Design review of an antibody Fv against a Pseudomonas J517_1871 family lipoprotein

A tryptophan on a beta strand is the most distinctive residue of this site on a J517_1871 family lipoprotein from Pseudomonas. Much of the remaining site consists of small residues, including glycine, serine, threonine and alanine, which tend to leave the backbone within a binder's reach.

The target sequence, which may be one domain of the protein, is: MRAIALFIAAATLAGCTMPFDDLRNNDFVSVQPQPAPSDIAGVWTGSAGPYLMTLIINSDGTGSHCYTWGESNVLERLKFDGNQVRIQDGSRLKVYRSGYQLIGQAPYTGSQPINFVQDSNLANASVYCAKNL

The starting Fv is: VH: DVQLQESGPSLVKPSQTLSLTCSVTGDFHFLSLWSWIRKFPGNRLEYMGYVDHKGKTKYNPSLKSRISITRDTSKNQYYLDLNSVTTEDTATYYCANDASLYWGQGTLVTVSA VL: DIVLTQSPATLSVTPGNSVSLSCRASQSVDKFLHWYQQKSHESPRLLIKAASMLESGIPSRFSGSGSGTDFTLSINSVETEDFGMYFCQQMYKKISTFGGGTKLEIK

Folding the sequences together gives this model.
Amino acid sequence: MRAIALFIAAATLAGCTMPFDDLRNNDFVSVQPQPAPSDIAGVWTGSAGPYLMTLIINSDGTGSHCYTWGESNVLERLKFDGNQVRIQDGSRLKVYRSGYQLIGQAPYTGSQPINFVQDSNLANASVYCAKNL
Amino acid sequence: DVQLQESGPSLVKPSQTLSLTCSVTGDFHFLSLWSWIRKFPGNRLEYMGYVDHKGKTKYNPSLKSRISITRDTSKNQYYLDLNSVTTEDTATYYCANDASLYWGQGTLVTVSA
Amino acid sequence: DIVLTQSPATLSVTPGNSVSLSCRASQSVDKFLHWYQQKSHESPRLLIKAASMLESGIPSRFSGSGSGTDFTLSINSVETEDFGMYFCQQMYKKISTFGGGTKLEIK
């Protein structure tokens, strides 16, 4: 099973700009988890077309990042660093609240966000993620 | 926001290659699959295939020997080539972004002698 | 291939009444089922993603439910602008498939 880095990054591939430079320079092991605010901590599920993604963000800043893409399933660790979710594969997702949603935004200008909803019972999660989280 | 616009000929003769361009405004999403979808007379929809951010493709098996999807990131465009068309390829062709699930306006292509 | 069967093919309704449209998959698609509206000479408009997640800008009278093989699009208190074609798409497989559509028309 191929693990594909799951981060919400949309980047213009114009010229020499590469959207996955953070994957080349993965520093996840050295990231120190920071406490997550109560409005960020929780269980969150969001859809990006063929991808269905669930984030567990614990109040201590540790957590899990799970997604399903067709028959492919990925379960990884995450750490909250104060404003970004740092994923074990090196990808990053800036997170913030907008109403009842958690918005995940890749760090690249113009990237499209993923809208996450609270999903503490995993009712919206993929079958794989609901079983394995 | 991502916006998509199809362009190309509206009339193609049998046995020729149908070539369409999708022009994209907005951002390339890492998770995006840039796809072509066609709607036949009678409202049947067929997913034709996609190209991903690395240029890798996957095609509907019904079309695999005739279809090519390519992209030019410097122009923010991607392309459909469908070889050896017949009148059964008459359809409205849409380009779409699979992550946002937005579709272009569609372009009607008629294959006629 | 995963076949999506939509029923009914045509649904006649008086504005103000509520309706439900069905999409059934030949095998499980988990939650990877999307709903679209398409009016004549327009591109498809996304309504519901991942079975139940309402797209931004879509009126709250639209809702979706289901998982696995059985999915429902509900329209509470149909308005005149809601008439048109509705179809579902599965994205569980990388080459997706579409339902045949339900035409919603005025009674």

Binder residues carry a VH or VL label, and all others belong to the target. Numbering is sequential along each chain and follows no antibody scheme. All structures and binding effects here are computed, and none is measured. Each mutant is compared with the parent sequence, meaning the best design up to that point.

In the starting model, VL D30, VL K31 and VL F32 of CDR-L1 cover target L52, T68 and the stretch from A123 to V127. CDR-L2 reaches target T45, G46 and N124, while CDR-L3 lies along W69, G70 and E71. VH contributes mostly through CDR-H1, where VH L33 also rests against target W69.

The triple mutant VH F30N/L31F/D98M scores above the starting design and becomes the parent sequence. In CDR-H1, the asparagine gives up the contact that VH F30 makes with target A5, and VH position 31 trades packing against Y51 for a glancing touch on P50. In CDR-H3, VH M98 only grazes target G49 and P50, as the aspartate does. The Fv shifts, and VL M91 gains a backbone hydrogen bond with target W69. That bond, or the removal of a charge beside an uncharged loop, may help, but no single replacement can take the credit.

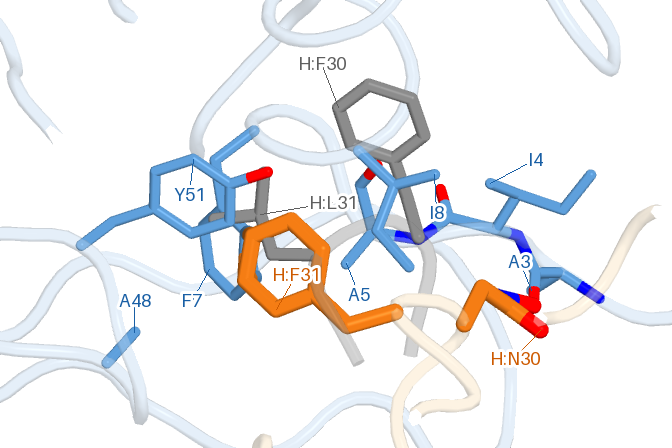
VH F30N/L31F is shown near target A5, F7, I8 and Y51, with old side chains in gray, new ones in orange and target residues in blue. Dashes in these pictures mark polar contacts in a single prediction; the discussion ignores those that don't recur across predictions.

VL D30T scores far below the parent sequence and is not kept. The CDR-L1 aspartate sits against target S126 and V127 and hydrogen bonds to the V127 backbone, whereas threonine holds no lasting contact. The pose changes, and neighboring VL K31 loses its packing on target L52 and its bonds to the A123 and A125 backbone. New VH contacts with target M53, S91 and R92 do not compensate. The carboxylate probably helps hold this part of CDR-L1 in register.

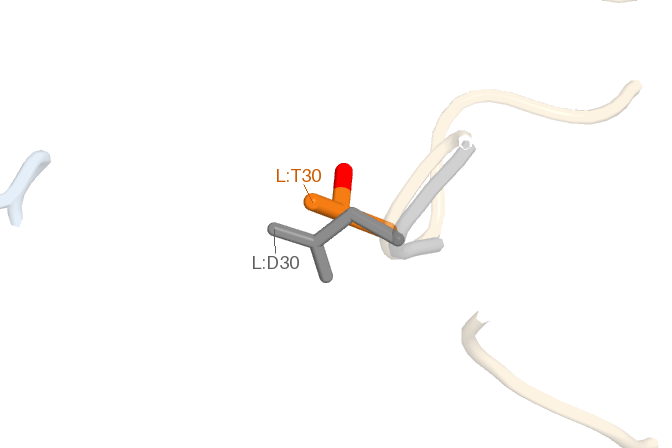
VL D30T is shown with the earlier binder laid onto the new pose and no target residue within drawing range.

The replacement VL F32R is predicted to be severely damaging, so the phenylalanine stays. Its ring, also in CDR-L1, lies across target L52, T68, W69 and G70. With arginine, the Fv cannot be placed reliably, leaving no new contacts to interpret. A flexible, charged side chain is presumably a poor substitute for a nonpolar ring between a leucine and a tryptophan.

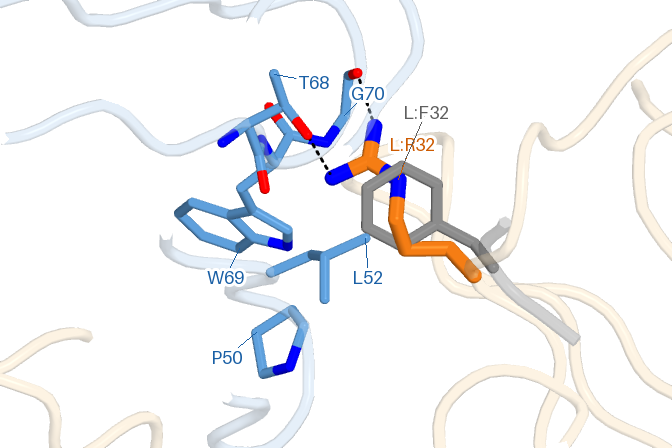
VL F32R is shown with target P50, L52, T68, W69 and G70.

In CDR-L2, VL A50R scores far below the parent sequence and is set aside. The alanine just brushes target L52, and the arginine mutant has no dependable modelled pose. A light contact need not mean spare room. VL K31 and VL F32 already gather around the same leucine, so added bulk, added charge or both may be hard to accommodate.

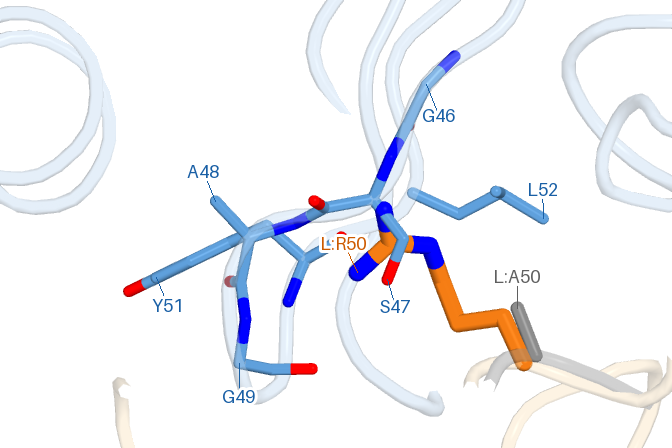
VL A50R is laid onto the earlier design's pose, beside target G46, S47, A48, G49, Y51 and L52.

VH F31M is predicted to be advantageous and is carried forward. The CDR-H1 phenylalanine only skims target P50, and the methionine has no persistent partner. Elsewhere, VH H29 loses its contact with target Q112, and VL K31 loses its hydrogen bond to the A125 backbone. These contact changes do not explain the improvement.

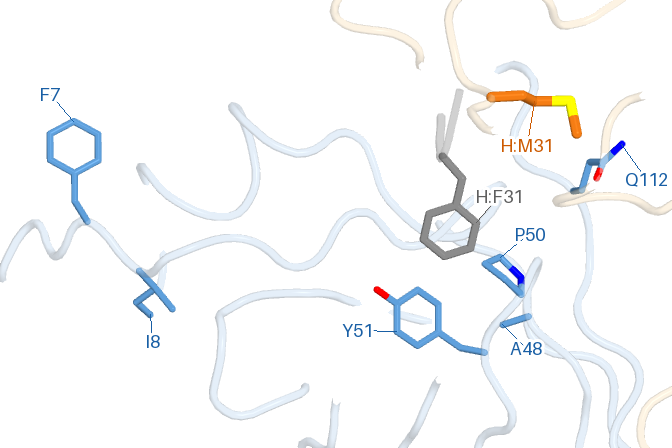
VH F31M appears with target F7, I8, A48, P50, Y51 and Q112.

The mutant VL M53F scores above the parent sequence and takes its place. Methionine at this CDR-L2 position touches target T45, G46 and V117. Phenylalanine keeps those partners and extends to S47, L52 and N124, while VL K31 regains its bond to the target A125 backbone. Because glycine has no side chain, the strand at G46 probably offers a flat surface that a broad ring covers better than a narrow chain does.

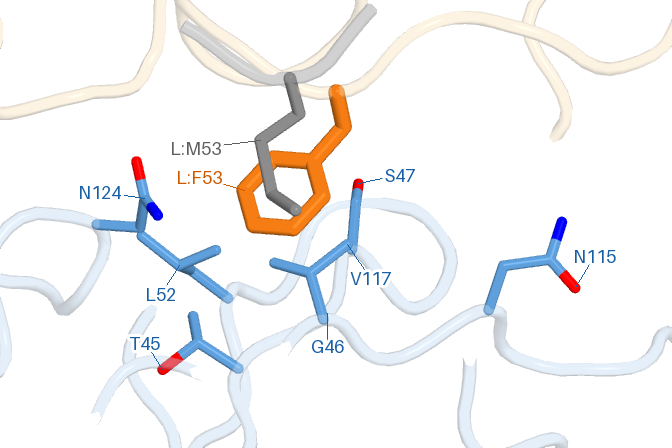
VL M53F is drawn among target T45, G46, S47, L52, V117 and N124.

VL D30F is predicted to be strongly damaging and is dropped. Where the aspartate fits against target S126 and V127, phenylalanine yields no trustworthy arrangement of the complex. Its side chain cannot reproduce the hydrogen bond to the V127 backbone and is also much larger. Together with the threonine result, this suggests a specific polar interaction that extra nonpolar surface cannot replace.

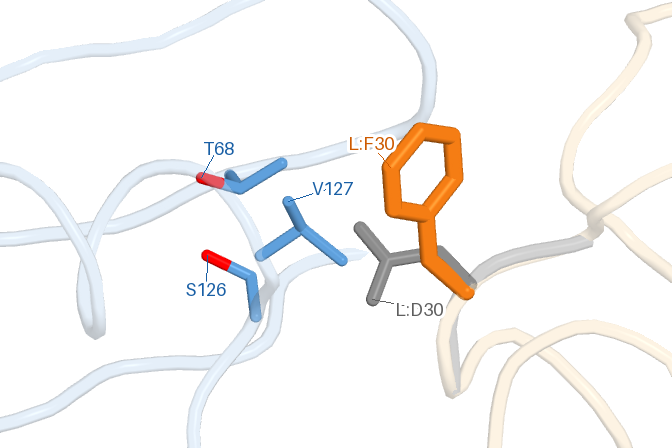
VL D30F is laid onto the earlier design's pose, near target T68, S126 and V127.

In CDR-L3, VL Y92F is predicted to be tolerated, scoring about level with the parent sequence, which keeps its tyrosine. Either ring rests on target G70 and E71. The ring therefore seems to supply the useful contact, with the hydroxyl adding little.

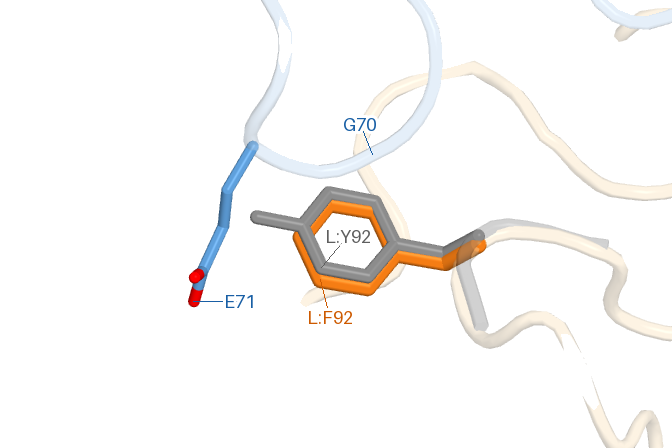
VL Y92F is shown beside target G70 and E71, with the earlier binder laid onto the new pose.

With VL K31T, the design scores far below the parent sequence, and lysine is retained. The lysine lies against target L52 and hydrogen bonds to the backbone of A123 and A125. Placement of the threonine mutant is too uncertain to assign contacts. Lysine's long chain and terminal amine suit reaching loop carbonyls, and threonine, although it can donate a hydrogen bond, is probably too short to do the same.

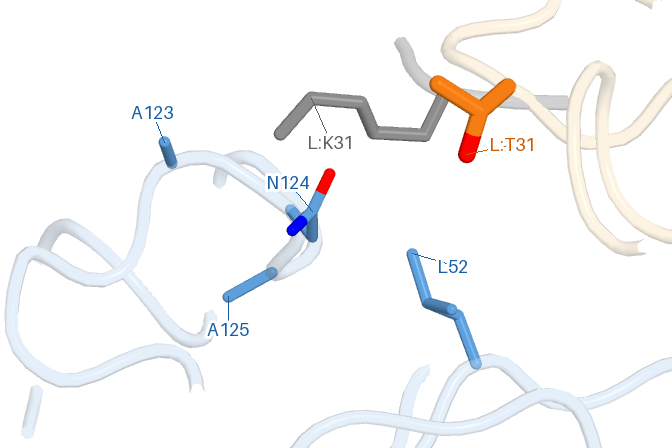
VL K31T appears with target L52, A123, N124 and A125.

VL M91Y scores above the parent sequence and is adopted. The CDR-L3 methionine takes part through a backbone hydrogen bond with target W69. Tyrosine preserves that bond and adds packing against target P50. Aromatic rings often sit favorably against proline, which is a plausible source of the gain.

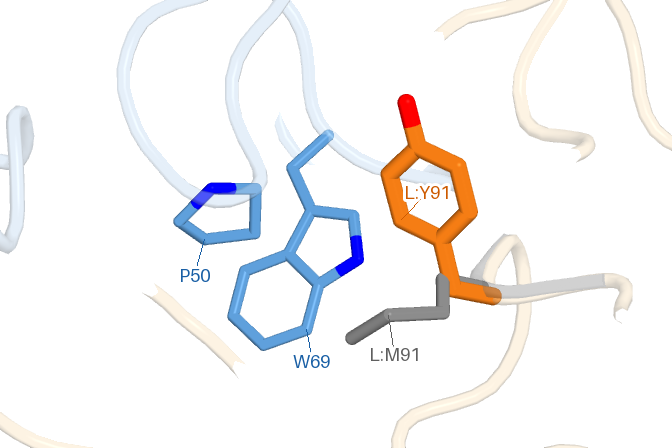
VL M91Y is shown with target P50 and W69, the earlier binder being laid onto the new pose.

The replacement VL F32Y scores far below the parent sequence and is not taken forward. Phenylalanine here contacts target L52, T68 and W69. Tyrosine forms hydrogen bonds with T68 and with the backbone of T68 and W69, and it packs against T68, W69 and G70, but it leaves L52. The Fv moves, so that VH M31 meets target Y51 and VL Y92 loses E71. Satisfying the hydroxyl may pull the ring out of its nonpolar seat, at a cost the new bonds do not repay. As with arginine, a polar group appears unwelcome at this position.

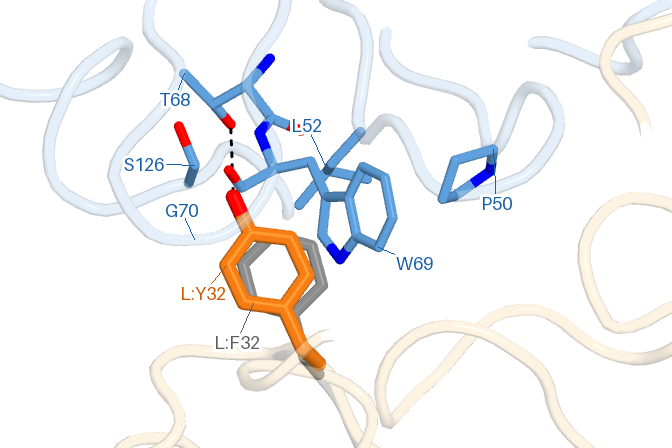
VL F32Y is drawn with target P50, L52, T68, W69, G70 and S126.

VL F53T is predicted to be highly damaging, and the parent sequence stands. The phenylalanine spans target T45, G46, L52, V117 and N124, while threonine maintains contact with none of them. The pose shifts, and the bond from VL K31 to the target A125 backbone is lost. Threonine is probably too small and polar to cover a patch that methionine reaches in part and phenylalanine more fully.

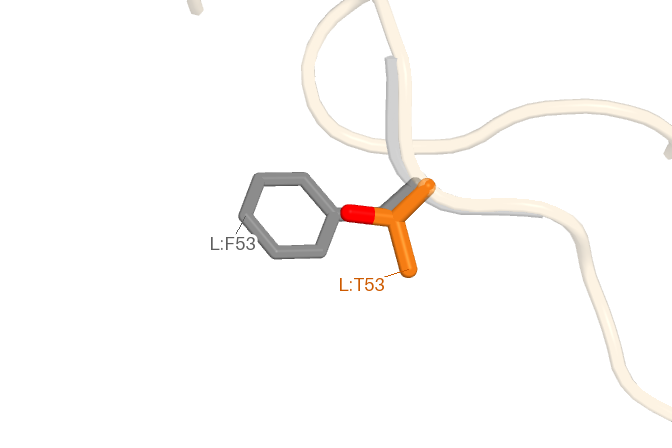
VL F53T is shown with the earlier binder laid onto the new pose and no target residue near enough to draw.

The mutant combining VH D27Q/L33F with VL F53N scores far below the parent sequence, and none of its replacements is kept. In CDR-H1, VH position 27 loses a faint contact with target G110, and VH F33 keeps W69 but lacks the leucine's contact with P50. VL N53 merely grazes target S47 in place of the ring's broad footprint, and the Fv changes position. Losing that ring is a likely contributor, given VL F53T, but the effects of the VH replacements cannot be separated from it.

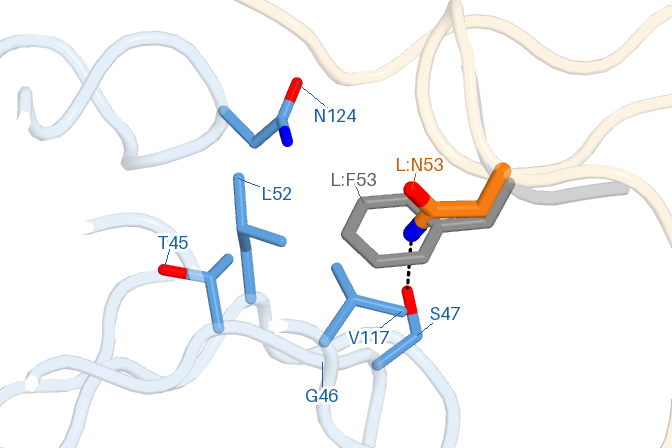
VL F53N is shown with target T45, G46, S47, L52, V117 and N124.

VL D30N is predicted to be severely damaging, so aspartate remains. The parent's contacts with target S126 and V127 give way to a complex that cannot be modelled with confidence. Asparagine has nearly the shape of aspartate but no charge, and it replaces an acceptor oxygen with a donor group. With threonine and phenylalanine also faring poorly, the likeliest reading is that the V127 backbone favors the carboxylate itself.

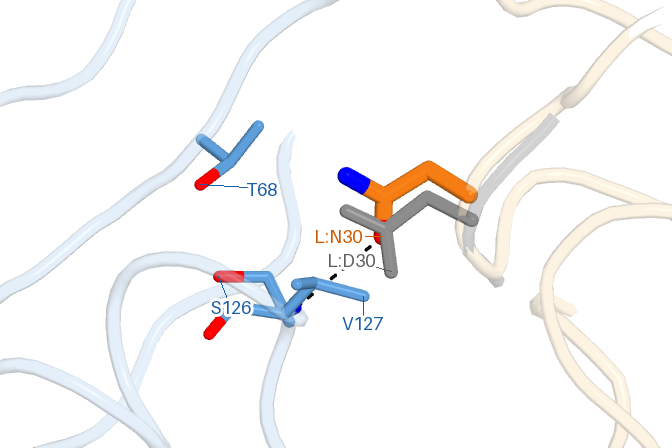
VL D30N appears beside target T68, S126 and V127.

VL F53D scores far below the parent sequence and is discarded. Phenylalanine covers the patch formed by target T45, G46, L52, V117 and N124, whereas the aspartate mutant has no reliable pose. The replacement removes the ring and would bring a charge close to leucine and valine, where shedding water is probably costly. This agrees with the other variants at the position, among which larger nonpolar side chains do best.

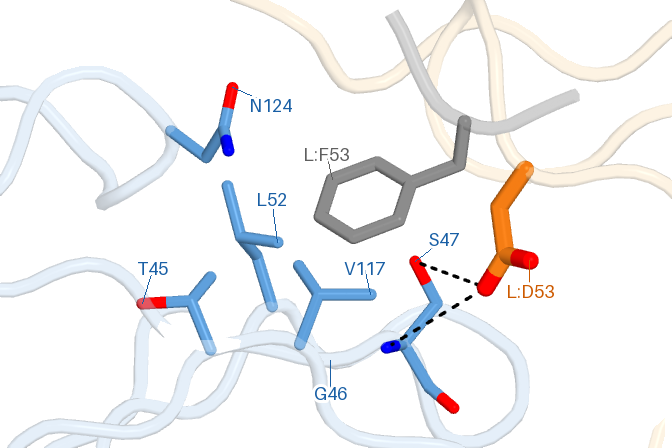
VL F53D is drawn with target T45, G46, S47, L52, V117 and N124.

The best design overall carries VH F30N/L31M/D98M and VL M53F/M91Y. It scores far above the starting Fv, and its interface is predicted with confidence.

Its sequence is: VH: DVQLQESGPSLVKPSQTLSLTCSVTGDFHNMSLWSWIRKFPGNRLEYMGYVDHKGKTKYNPSLKSRISITRDTSKNQYYLDLNSVTTEDTATYYCANMASLYWGQGTLVTVSA VL: DIVLTQSPATLSVTPGNSVSLSCRASQSVDKFLHWYQQKSHESPRLLIKAASFLESGIPSRFSGSGSGTDFTLSINSVETEDFGMYFCQQYYKKISTFGGGTKLEIK

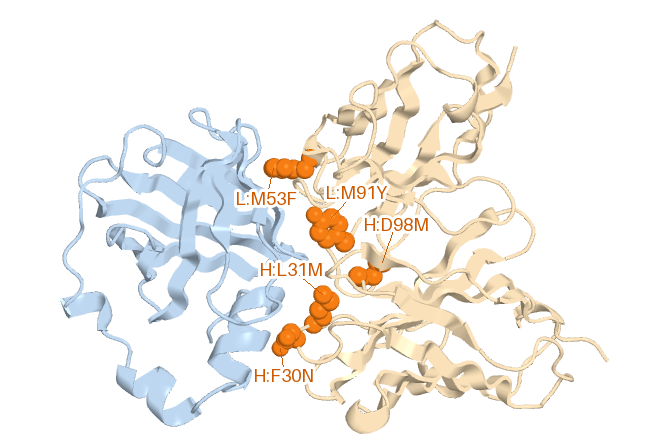
The whole final complex is shown with the target in pale blue, the binder in pale orange and the side chains that differ from the start as orange spheres.

The predictions favor an interface carried mainly by VL. In CDR-L1, they call for aspartate at VL 30 against the target V127 backbone, lysine at VL 31 reaching the A123 and A125 backbone, and phenylalanine at VL 32 over L52, T68 and W69. They also favor phenylalanine at VL 53 across the patch around target G46, and tyrosine at VL 91 against P50, with its backbone bond to W69 intact. Either tyrosine or phenylalanine serves at VL 92. VH L33 and VL K94 add packing on target W69, VL K49 meets S47, and VL S52 hydrogen bonds to N124, although none of these is tested alone. The retained VH replacements accompany better predictions without forming lasting contacts, so they offer no clear side-chain rule.

The predictions argue against small polar or acidic residues at VL 53, arginine at VL 32 or VL 50, and shortening VL K31 to threonine. They also disfavor the seemingly conservative replacements VL D30N and VL F32Y, which suggests that this target wants closely matched charged groups at its exposed backbone and nonpolar rings around L52.